# A nanobody at the phenylalanine patch of a SUI1 homolog

A phenylalanine, set between a glutamate and an asparagine in a surface loop, marked the site addressed on the protein translation factor SUI1 homolog of *Aeropyrum pernix*. The binder was a 124-residue nanobody. All structures and changes in binding described here were computed, and none was measured.

Target: MMDESLCGGLPPEICEQLSVEEQIIKIRLEKRRFGREVTIIEGINEKEFNLKKLASTLKSRLATGGTAKNGRIELQGDHRHRVKKILVELGFPEENITIID

Starting nanobody: DVQLVESGGGLVQPGGSLRLSCAASGFTDSLDLMGWFRQAPGKEREFIGAILLDSGSTYYAVSEKGRFTISRDNSKNTLYLQMNSLRPEDTAVYYCAANLEWLGIRLIKFYDYWGQGTLVTVSS

Here is the predicted structure of the unmutated complex.
């Protein structure tokens, strides 16, 4: 077990940030009334990323509506693959991003 | 336009301490984010720590084990990196970086403004 290499004697709040840095960003589709589809992005740490600014960037690049609230970003339409591409271009590790079909 | 100038680098023995300074000039009242990165020979530039200038919140690379501290002198537009318990593997060029708006903290792509770097050598 490599628990000391995982935390290295850091305070618990910093150790929890290390665990969050290995978390998976999930991009999923949610079906709404009247056949509307919404792309949901979850898992982005609000302490380390400005979700409102990120949502604004995504809305602009995808030419769609959406919002950031409750720790997630919602975008109108099915943009799951384009969102992953944009997040990688912004510097998010591709291996940390999972599309849920 | 924002300009960043690092200073305070030099030769230091293992176990020693060093304080780096980053003087910011230009339109510094509009900065949201300042941070420190380093690049050892043959390695990629890596995140050390950062501060959000509005809130004062600080962020550190997990690997630093509390050896490095970021502070700021608001009256002088100066960012500091206090480095303690230095080791030979801390030898690198240290860069100050900044951005007008913060999108994220830990990646080089989130910083538009960079200093020229200051060399820190940790050796006997």
């Amino acid at each position: 077990m490599m628990d000391e290499s995982l935390c290295g004697g850091l305070p618990p709040e910093i150790c929890e940030q290390l665990s969050v840095e290995e978390q998976i960003i999930k991009i999923r589709l949610e079906k709404r009334r009247f056949g509307r589809e919404v792309t949901i992005i979850e898992g982005i740490n609000e302490k380390e990323f400005n979700l409102k600014k990120l949502a604004s960037t995504l809305k602009s690049r995808l030419a769609t509506g959406g919002t950031a609230k409750n720790g997630r970003i919602e975008l109108q339409g099915d943009h799951r693959h384009r969102v992953k591409k944009i997040l990688v271009e912004l510097g998010f590790p591709e291996e940390n991003i999972t599309i849920i079909d | 336009d924002v300009q960043l100038v690092e200073s305070g680098g030099g030769l230091v023995q293992p176990g020693g301490s060093l304080r780096l300074s980053c003087a910011a000039s230009g339109f510094t009242d509009s900065l949201d984010l300042m941070g420190w990165f380093r690049q050892a020979p043959g390695k990629e530039r890596e995140f050390i720590g950062a501060i959000l200038l509005d809130s004062g919140s600080t962020y550190y690379a997990v690997s630093e084990k509390g050896r490095f501290t970021i502070s700021r002198d608001n009256s002088k537009n100066t960012l500091y990196l206090q480095m303690n318990s230095l080791r030979p593997e801390d030898t690198a060029v240290y860069y100050c970086a900044a951005n007008l708006e913060w999108l994220g903290i830990r990646l080089i792509k989130f910083y538009d403004y960079w200093g020229q770097g200051t060399l820190v050598t940790v050796s006997s």

Numbering runs sequentially along each chain and follows no antibody scheme. In the starting model, W102 and F110 of the binder's CDR3 loop lay against that phenylalanine, F49. Binder L103 and I105 made backbone hydrogen bonds to its neighbours N50 and E48, respectively, while Y59 of CDR2 met target K47 and E48. In each trial, a script applied one or more swaps to the best design so far, called the parent.

## CDR3 around target F49

Carrying W102Y, G104Y and F110V, the complex in trial 1 was predicted to be less stable than the parent. No reliable binding arrangement emerged. Both binder rings on target F49 had been replaced and a nearby glycine enlarged, so the loss could not be assigned to any one swap.

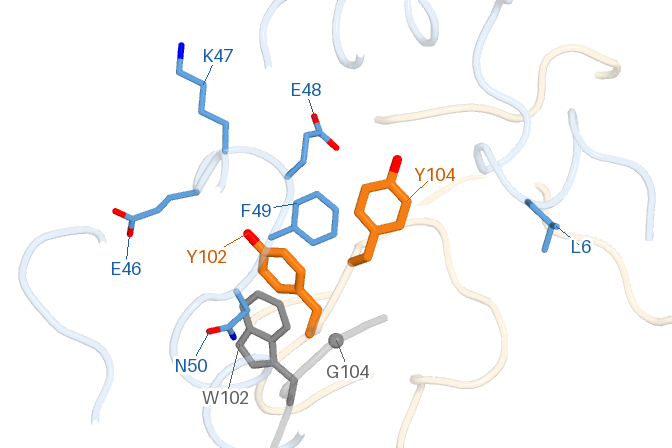
W102Y and G104Y beside target L6 and E46 to N50, with old side chains gray, new ones orange and target residues blue. In every panel, a dashed line is a polar contact in that particular model; the description keeps to bonds found in a majority of the models.

In trial 2, the I105R variant's predicted affinity sank below the parent's. The isoleucine had rested on target E48 and paired with its backbone. Arginine might seem a natural partner for glutamate, but the variant could not be placed with confidence, leaving the cause unresolved.

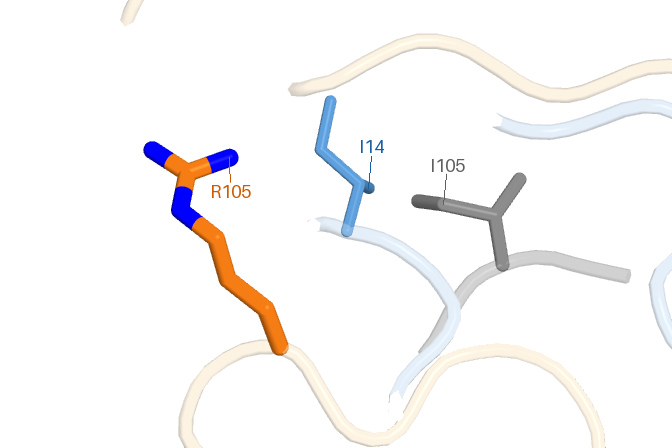
I105R with target I14, the parent overlaid on the new pose.

Trial 3 combined L103F and K109G, which made the nanobody bind worse in the prediction. The leucine had touched K53 and L54 on a target helix, and the lysine had hydrogen-bonded to the backbone of target E89. The new pose was too uncertain to interpret, and the starting design remained the parent.

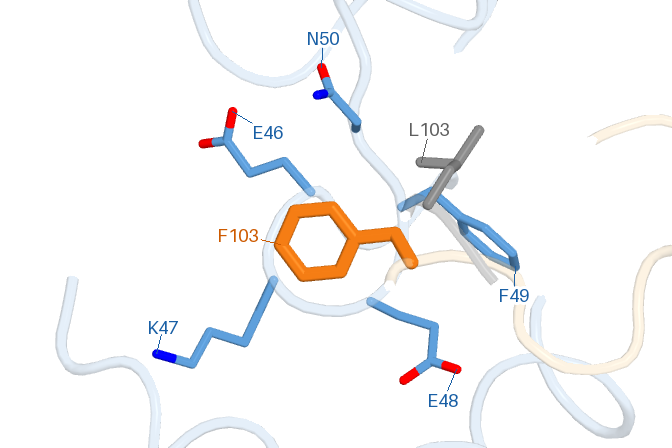
L103F with target E46 to N50, the parent overlaid on the new pose.

When L107Y was applied in trial 4, predicted binding went up sharply. The leucine had touched only target G91, whereas tyrosine lay against E22, F49 and P93 and hydrogen-bonded to N96. A broad ring with a polar tip plausibly suited this mixed surface.

The pose also shifted, bringing binder F47 onto target L18 and binder T58 into backbone pairing with target I14, while binder Y59 and R106 lost their packing against target E48. This variant became the parent.

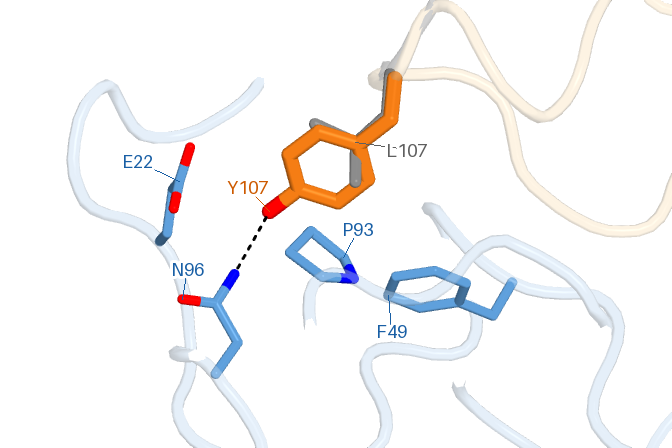
L107Y among target E22, F49, P93 and N96, the parent overlaid on the new pose.

## The target helix and the binder's CDR1

Introduced together in trial 5, L103I and I105V were a large setback for predicted binding. Binder residue 103 kept its backbone bond to target N50 and its contact with L54, but lost K53 and L90. The shorter V105 only grazed target E48, losing the backbone bond there and the contact with L18. The pose moved, and binder F47 and T58 let go of target L18 and I14. Either swap could have been responsible.

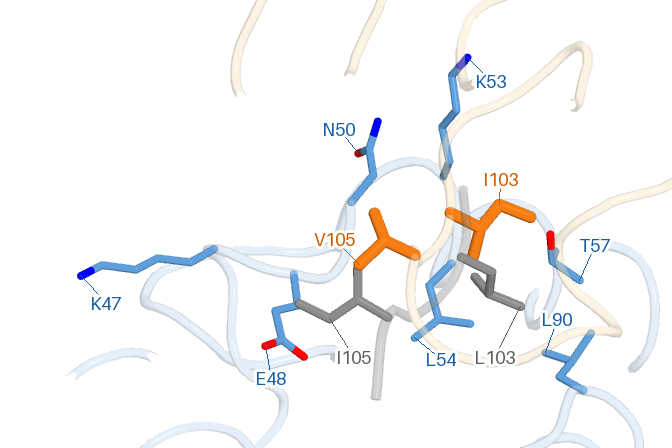
L103I and I105V beside target E48, N50, K53, L54 and L90.

The binder bearing S30G, in trial 6, was predicted to engage the target about as tightly as the parent. Neither serine nor glycine held a lasting contact from this CDR1 position, which probably explained the indifference. The swap was not kept.

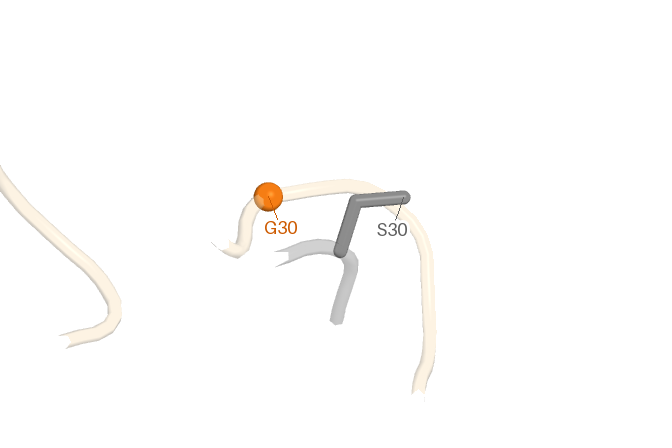
S30G, the parent overlaid on the new pose, with no target residue close enough to draw.

## The P93 patch and the target strand

Carrying Y107Q, the modelled complex in trial 7 appeared far less stable than the parent. Glutamine touched target V20 in place of E22, F49, P93 and N96, and the shifted binder lost the contacts of its F47 and T58 with target L18 and I14. Hydrogen-bonding capacity alone seemed a poor substitute for the ring.

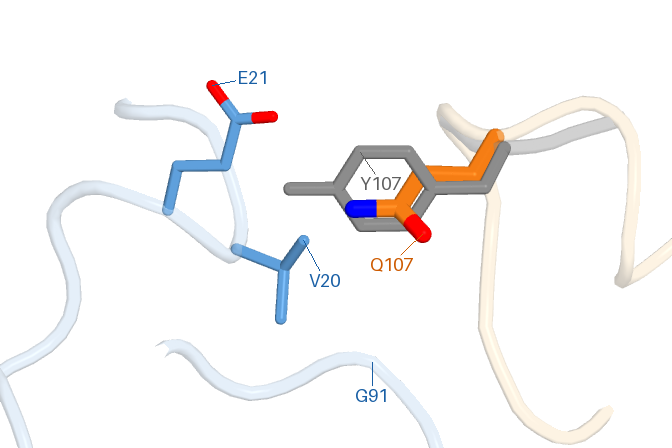
Y107Q with target V20, E21 and G91, the parent overlaid on the new pose.

In trial 8, the Y59D variant's computed affinity fell below the parent's. Tyrosine had covered E16 and L18 of the target strand, along with K47. Aspartate formed a salt bridge with target K47 and a hydrogen bond to Q17, but sat near the like charge of E48, and the pose shifted. The polar gains apparently did not repay that repulsion and the lost packing.

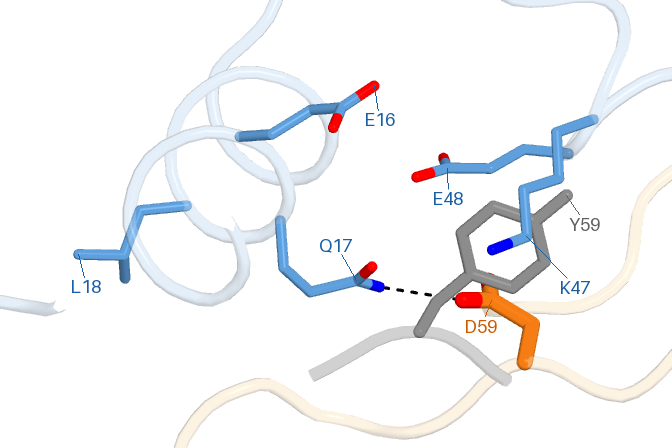
Y59D among target E16, Q17, L18, K47 and E48.

Trial 9 combined D32E, Y59W and K109G, which made the nanobody bind better in the prediction. Binder E32 reached a salt bridge with target K53, where the shorter aspartate had made no lasting contact. W59 kept a ring on target E16 and L18 and hydrogen-bonded to the backbone of K47. G109 largely gave up the lysine's contact with target G91. All three swaps were carried forward, their separate contributions unknown.

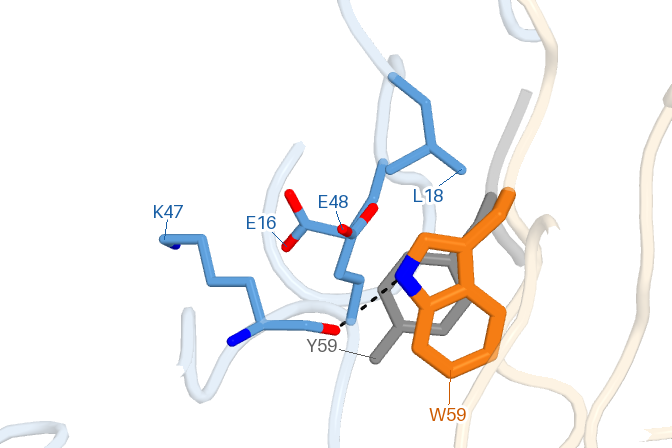
Y59W beside target E16, L18, K47 and E48.

## Target N50 and the surrounding surface

When L100R and L103F were applied in trial 10, predicted binding went up slightly. Binder position 100 had no persistent contact before or after. F103 preserved the backbone bond to target N50 and added L54 to the leucine's contacts with K53 and L90. Fuller coverage of this surface was a plausible cause, though the swap was not isolated and had been part of a losing pair on an earlier parent. Both swaps entered the new parent.

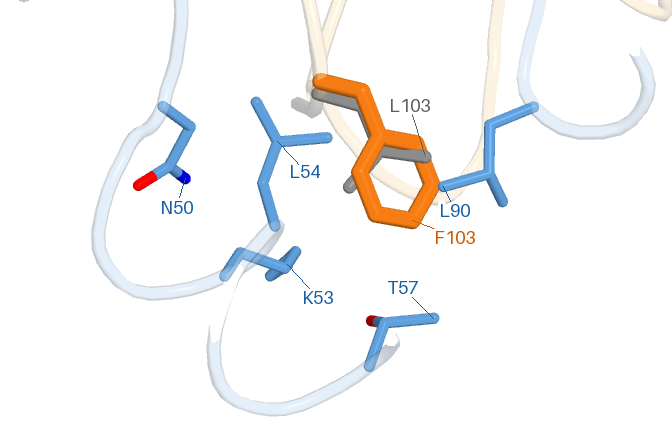
L103F against target N50, K53, L54, T57 and L90.

Introduced in trial 11, W102T was a severe setback for predicted binding. Tryptophan had lain across target F49 and N50 while its backbone hydrogen-bonded to N50. With threonine, no dependable pose was found, suggesting that a small branched side chain could not replace the ring's broad face.

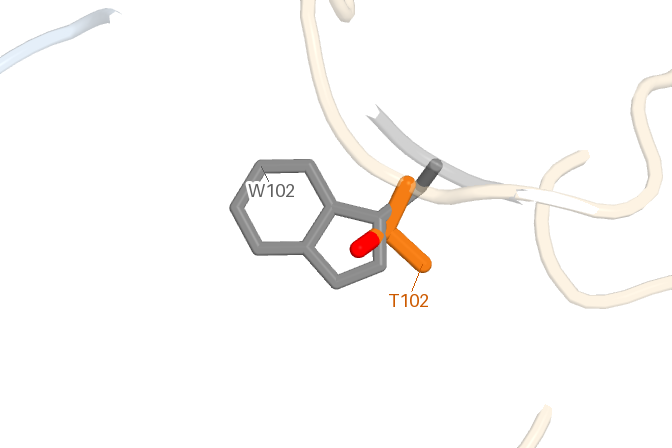
W102T, the parent overlaid on the new pose, with no target residue close enough to draw.

The binder bearing W59Y, Y107N and G109E, in trial 12, was predicted to engage the target less tightly than the parent. In a shifted pose, N107 kept target P93 and bonded to the backbone of G91, but lost E22, F49 and N96. Binder Y59 left the strand for target E48, and binder E109 touched target G91. Losing the ring at 107 was a reasonable suspect, though not the only one.

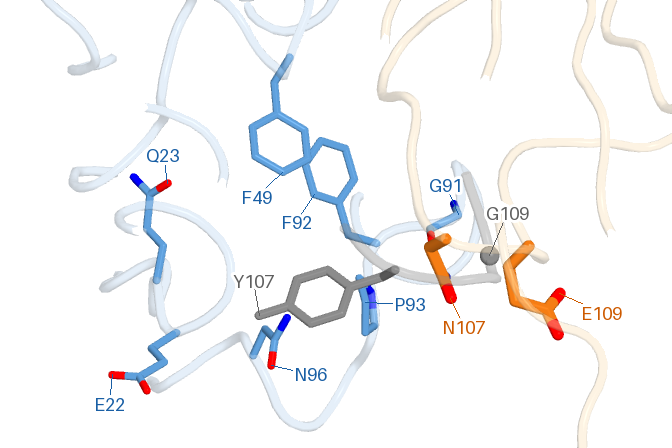
Y107N and G109E near target E22, F49, G91, P93 and N96.

Carrying S57W, W102N and F110Q, the modelled complex in trial 13 appeared far less stable than the parent, and its geometry was uncertain. Binder S57 had only brushed target I14, but W102 had covered target F49 and N50, and F110 had met target F49, L90, G91 and F92. Exchanging both rings for amides probably removed important nonpolar packing, although the added bulk at 57 could also have mattered.

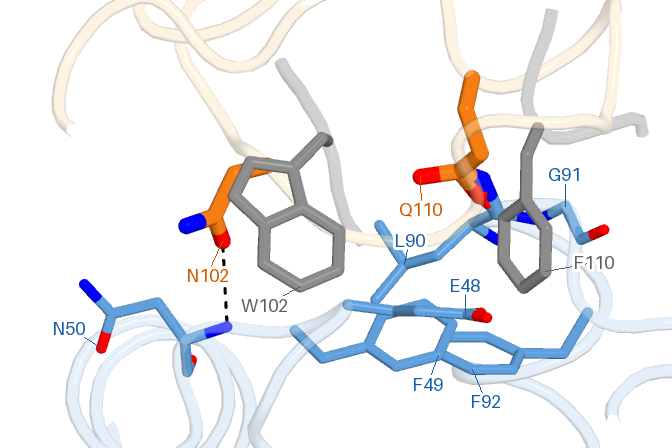
F110Q and W102N with target E48 to N50 and L90 to F92.

In trial 14, the F103I variant's predicted affinity dropped below the parent's. Isoleucine retained the backbone bond to target N50 and the contact with K53, but lost L54 and L90. This single swap suggested that binder position 103 needed to reach those leucines, which a side chain branched close to the backbone did less well.

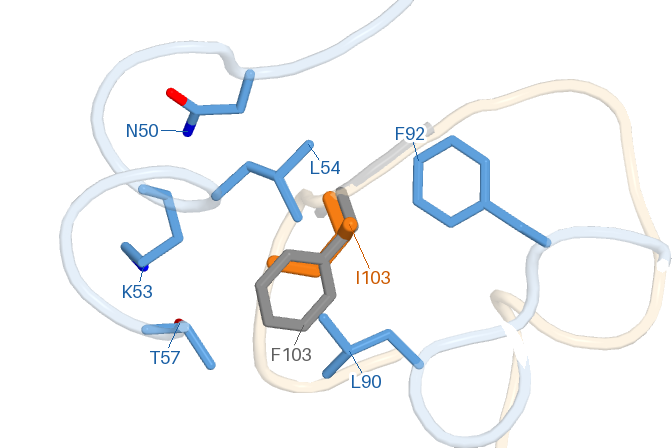
F103I beside target N50, K53, L54 and L90.

## CDR2 and the CDR3 rings

The binder bearing G56L, in trial 15, was expected to engage the target about as tightly as the parent. Glycine had skimmed target I14, and leucine merely skimmed L10 and I14, apparently burying little of its added surface. Contacts appeared elsewhere, including binder Y60 on target C7, without a clear benefit. The parent was retained.

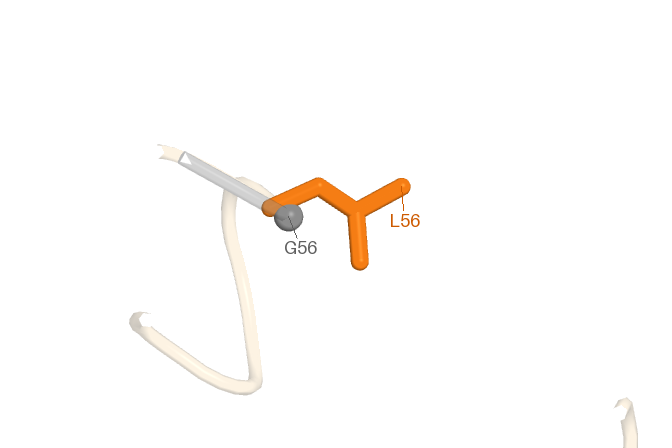
G56L, with no target residue close enough to draw.

When Y107M was applied in trial 16, predicted binding went down. Methionine kept target F49 and P93 and reached V20, but lost E22 and the hydrogen bond to N96 as the pose moved. A flexible nonpolar chain seemed to reproduce only part of what tyrosine offered.

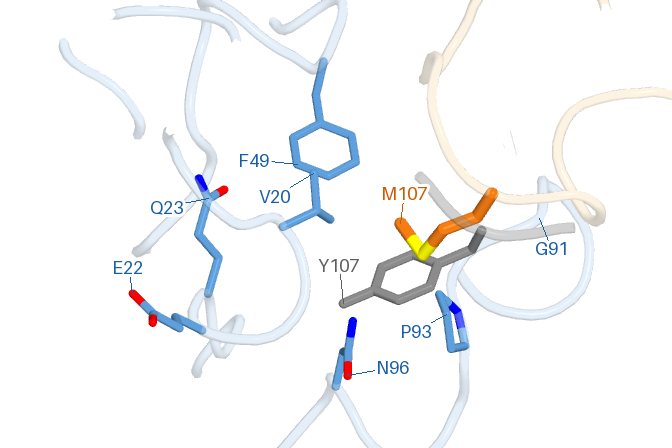
Y107M among target V20, E22, F49, P93 and N96.

Introduced in trial 17, W102F was about neutral for predicted binding and was not kept. Phenylalanine preserved the packing and hydrogen bond at target N50 but no longer lay on F49, while binder S57 and Y60 gained contacts elsewhere. Set beside the threonine result, this suggested that a smaller aromatic ring could suffice here.

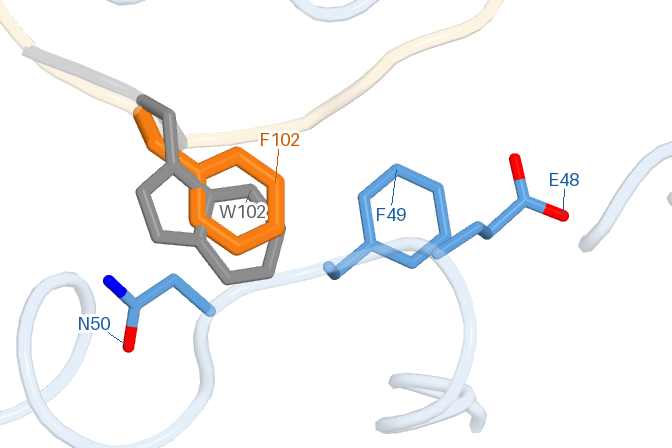
W102F beside target E48, F49 and N50.

The binder bearing W59Y, F103I and G109R, in trial 18, was predicted to engage the target far less tightly than the parent. I103 kept only its backbone bond to target N50. Y59 hydrogen-bonded to target E16, and R109 to the backbone of target V88 and E89, but binder Y107 lost target E22 and N96. The new bonds apparently did not offset the losses. The drop exceeded that for F103I alone, implying a further cost from one or both companion swaps.

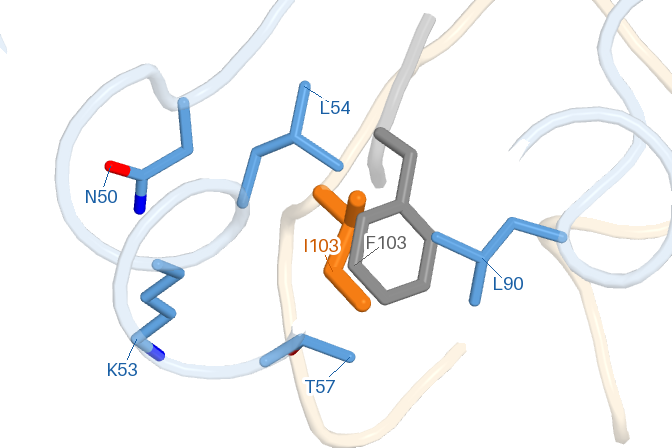
F103I with target N50, K53, L54, T57 and L90.

Carrying W59Y and Y107H, the modelled complex in trial 19 appeared about as stable as the parent, which was retained. In a shifted pose, H107 touched target P93 and bonded to the backbone of G91, giving up E22, F49 and N96, while Y59 moved from the strand to target E48. These positions had made the same contacts in trial 12, so those contacts did not explain the different outcomes. Histidine's ring, or the absence of G109E, may have mattered.

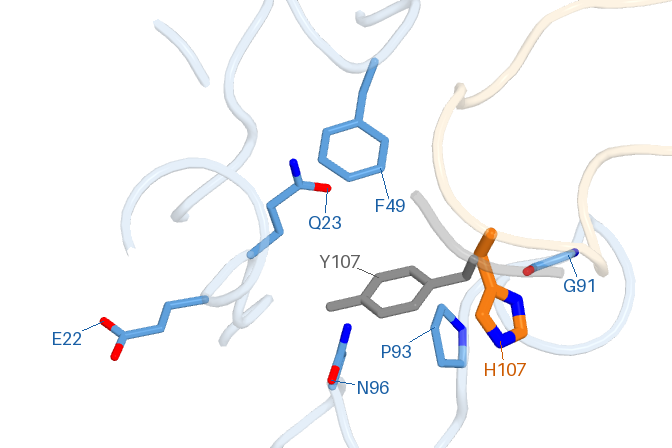
Y107H near target E22, F49, G91, P93 and N96.

## The interface as a whole

The best design was the product of trial 10, carrying D32E, Y59W, L100R, L103F, L107Y and K109G. It was predicted to bind far better than the starting nanobody, and its interface was modelled with confidence.

Final nanobody: DVQLVESGGGLVQPGGSLRLSCAASGFTDSLELMGWFRQAPGKEREFIGAILLDSGSTWYAVSEKGRFTISRDNSKNTLYLQMNSLRPEDTAVYYCAANREWFGIRYIGFYDYWGQGTLVTVSS

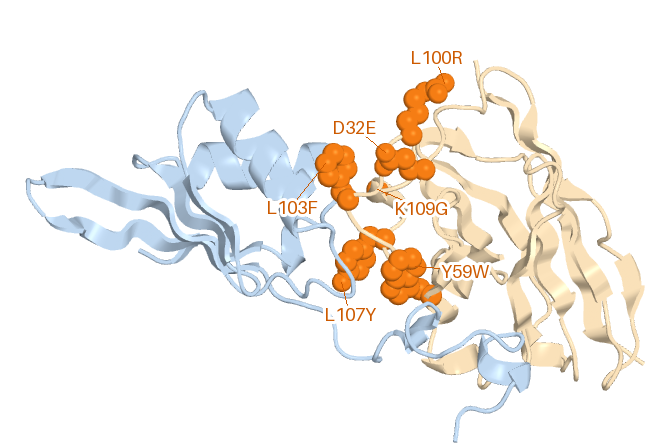
The whole final complex, with the target pale blue, the binder pale orange and side chains that differ from the start as orange spheres.

The predictions favored a cluster of aromatic binder residues around target F49. Tyrosine at 107 gave the clearest gain, spanning target E22, F49 and P93 and bonding to N96, while histidine there was tolerated alongside W59Y. Position 102 accepted tryptophan or phenylalanine against target N50. At 103, phenylalanine reached target K53, L54 and L90. Binder F110 covered target F49 and L90 to F92, though it was never tested alone.

Around this core, the favored design paired the backbone of binder T58 and Y60 with target I14, E16 and L18, and laid a ring from position 59 on the strand. Binder I105 rested on target E48, and salt bridges joined binder E32 to target K53 and binder R106 to target E48, though the worth of neither bridge was isolated. The swaps tried at binder positions 30 and 56 mattered little.

The predictions argued against threonine at 102, isoleucine at 103, arginine at 105, glutamine or methionine at 107, and aspartate at 59 near target E48. On this surface, they favored polar contacts added to aromatic packing over polar contacts that replaced it.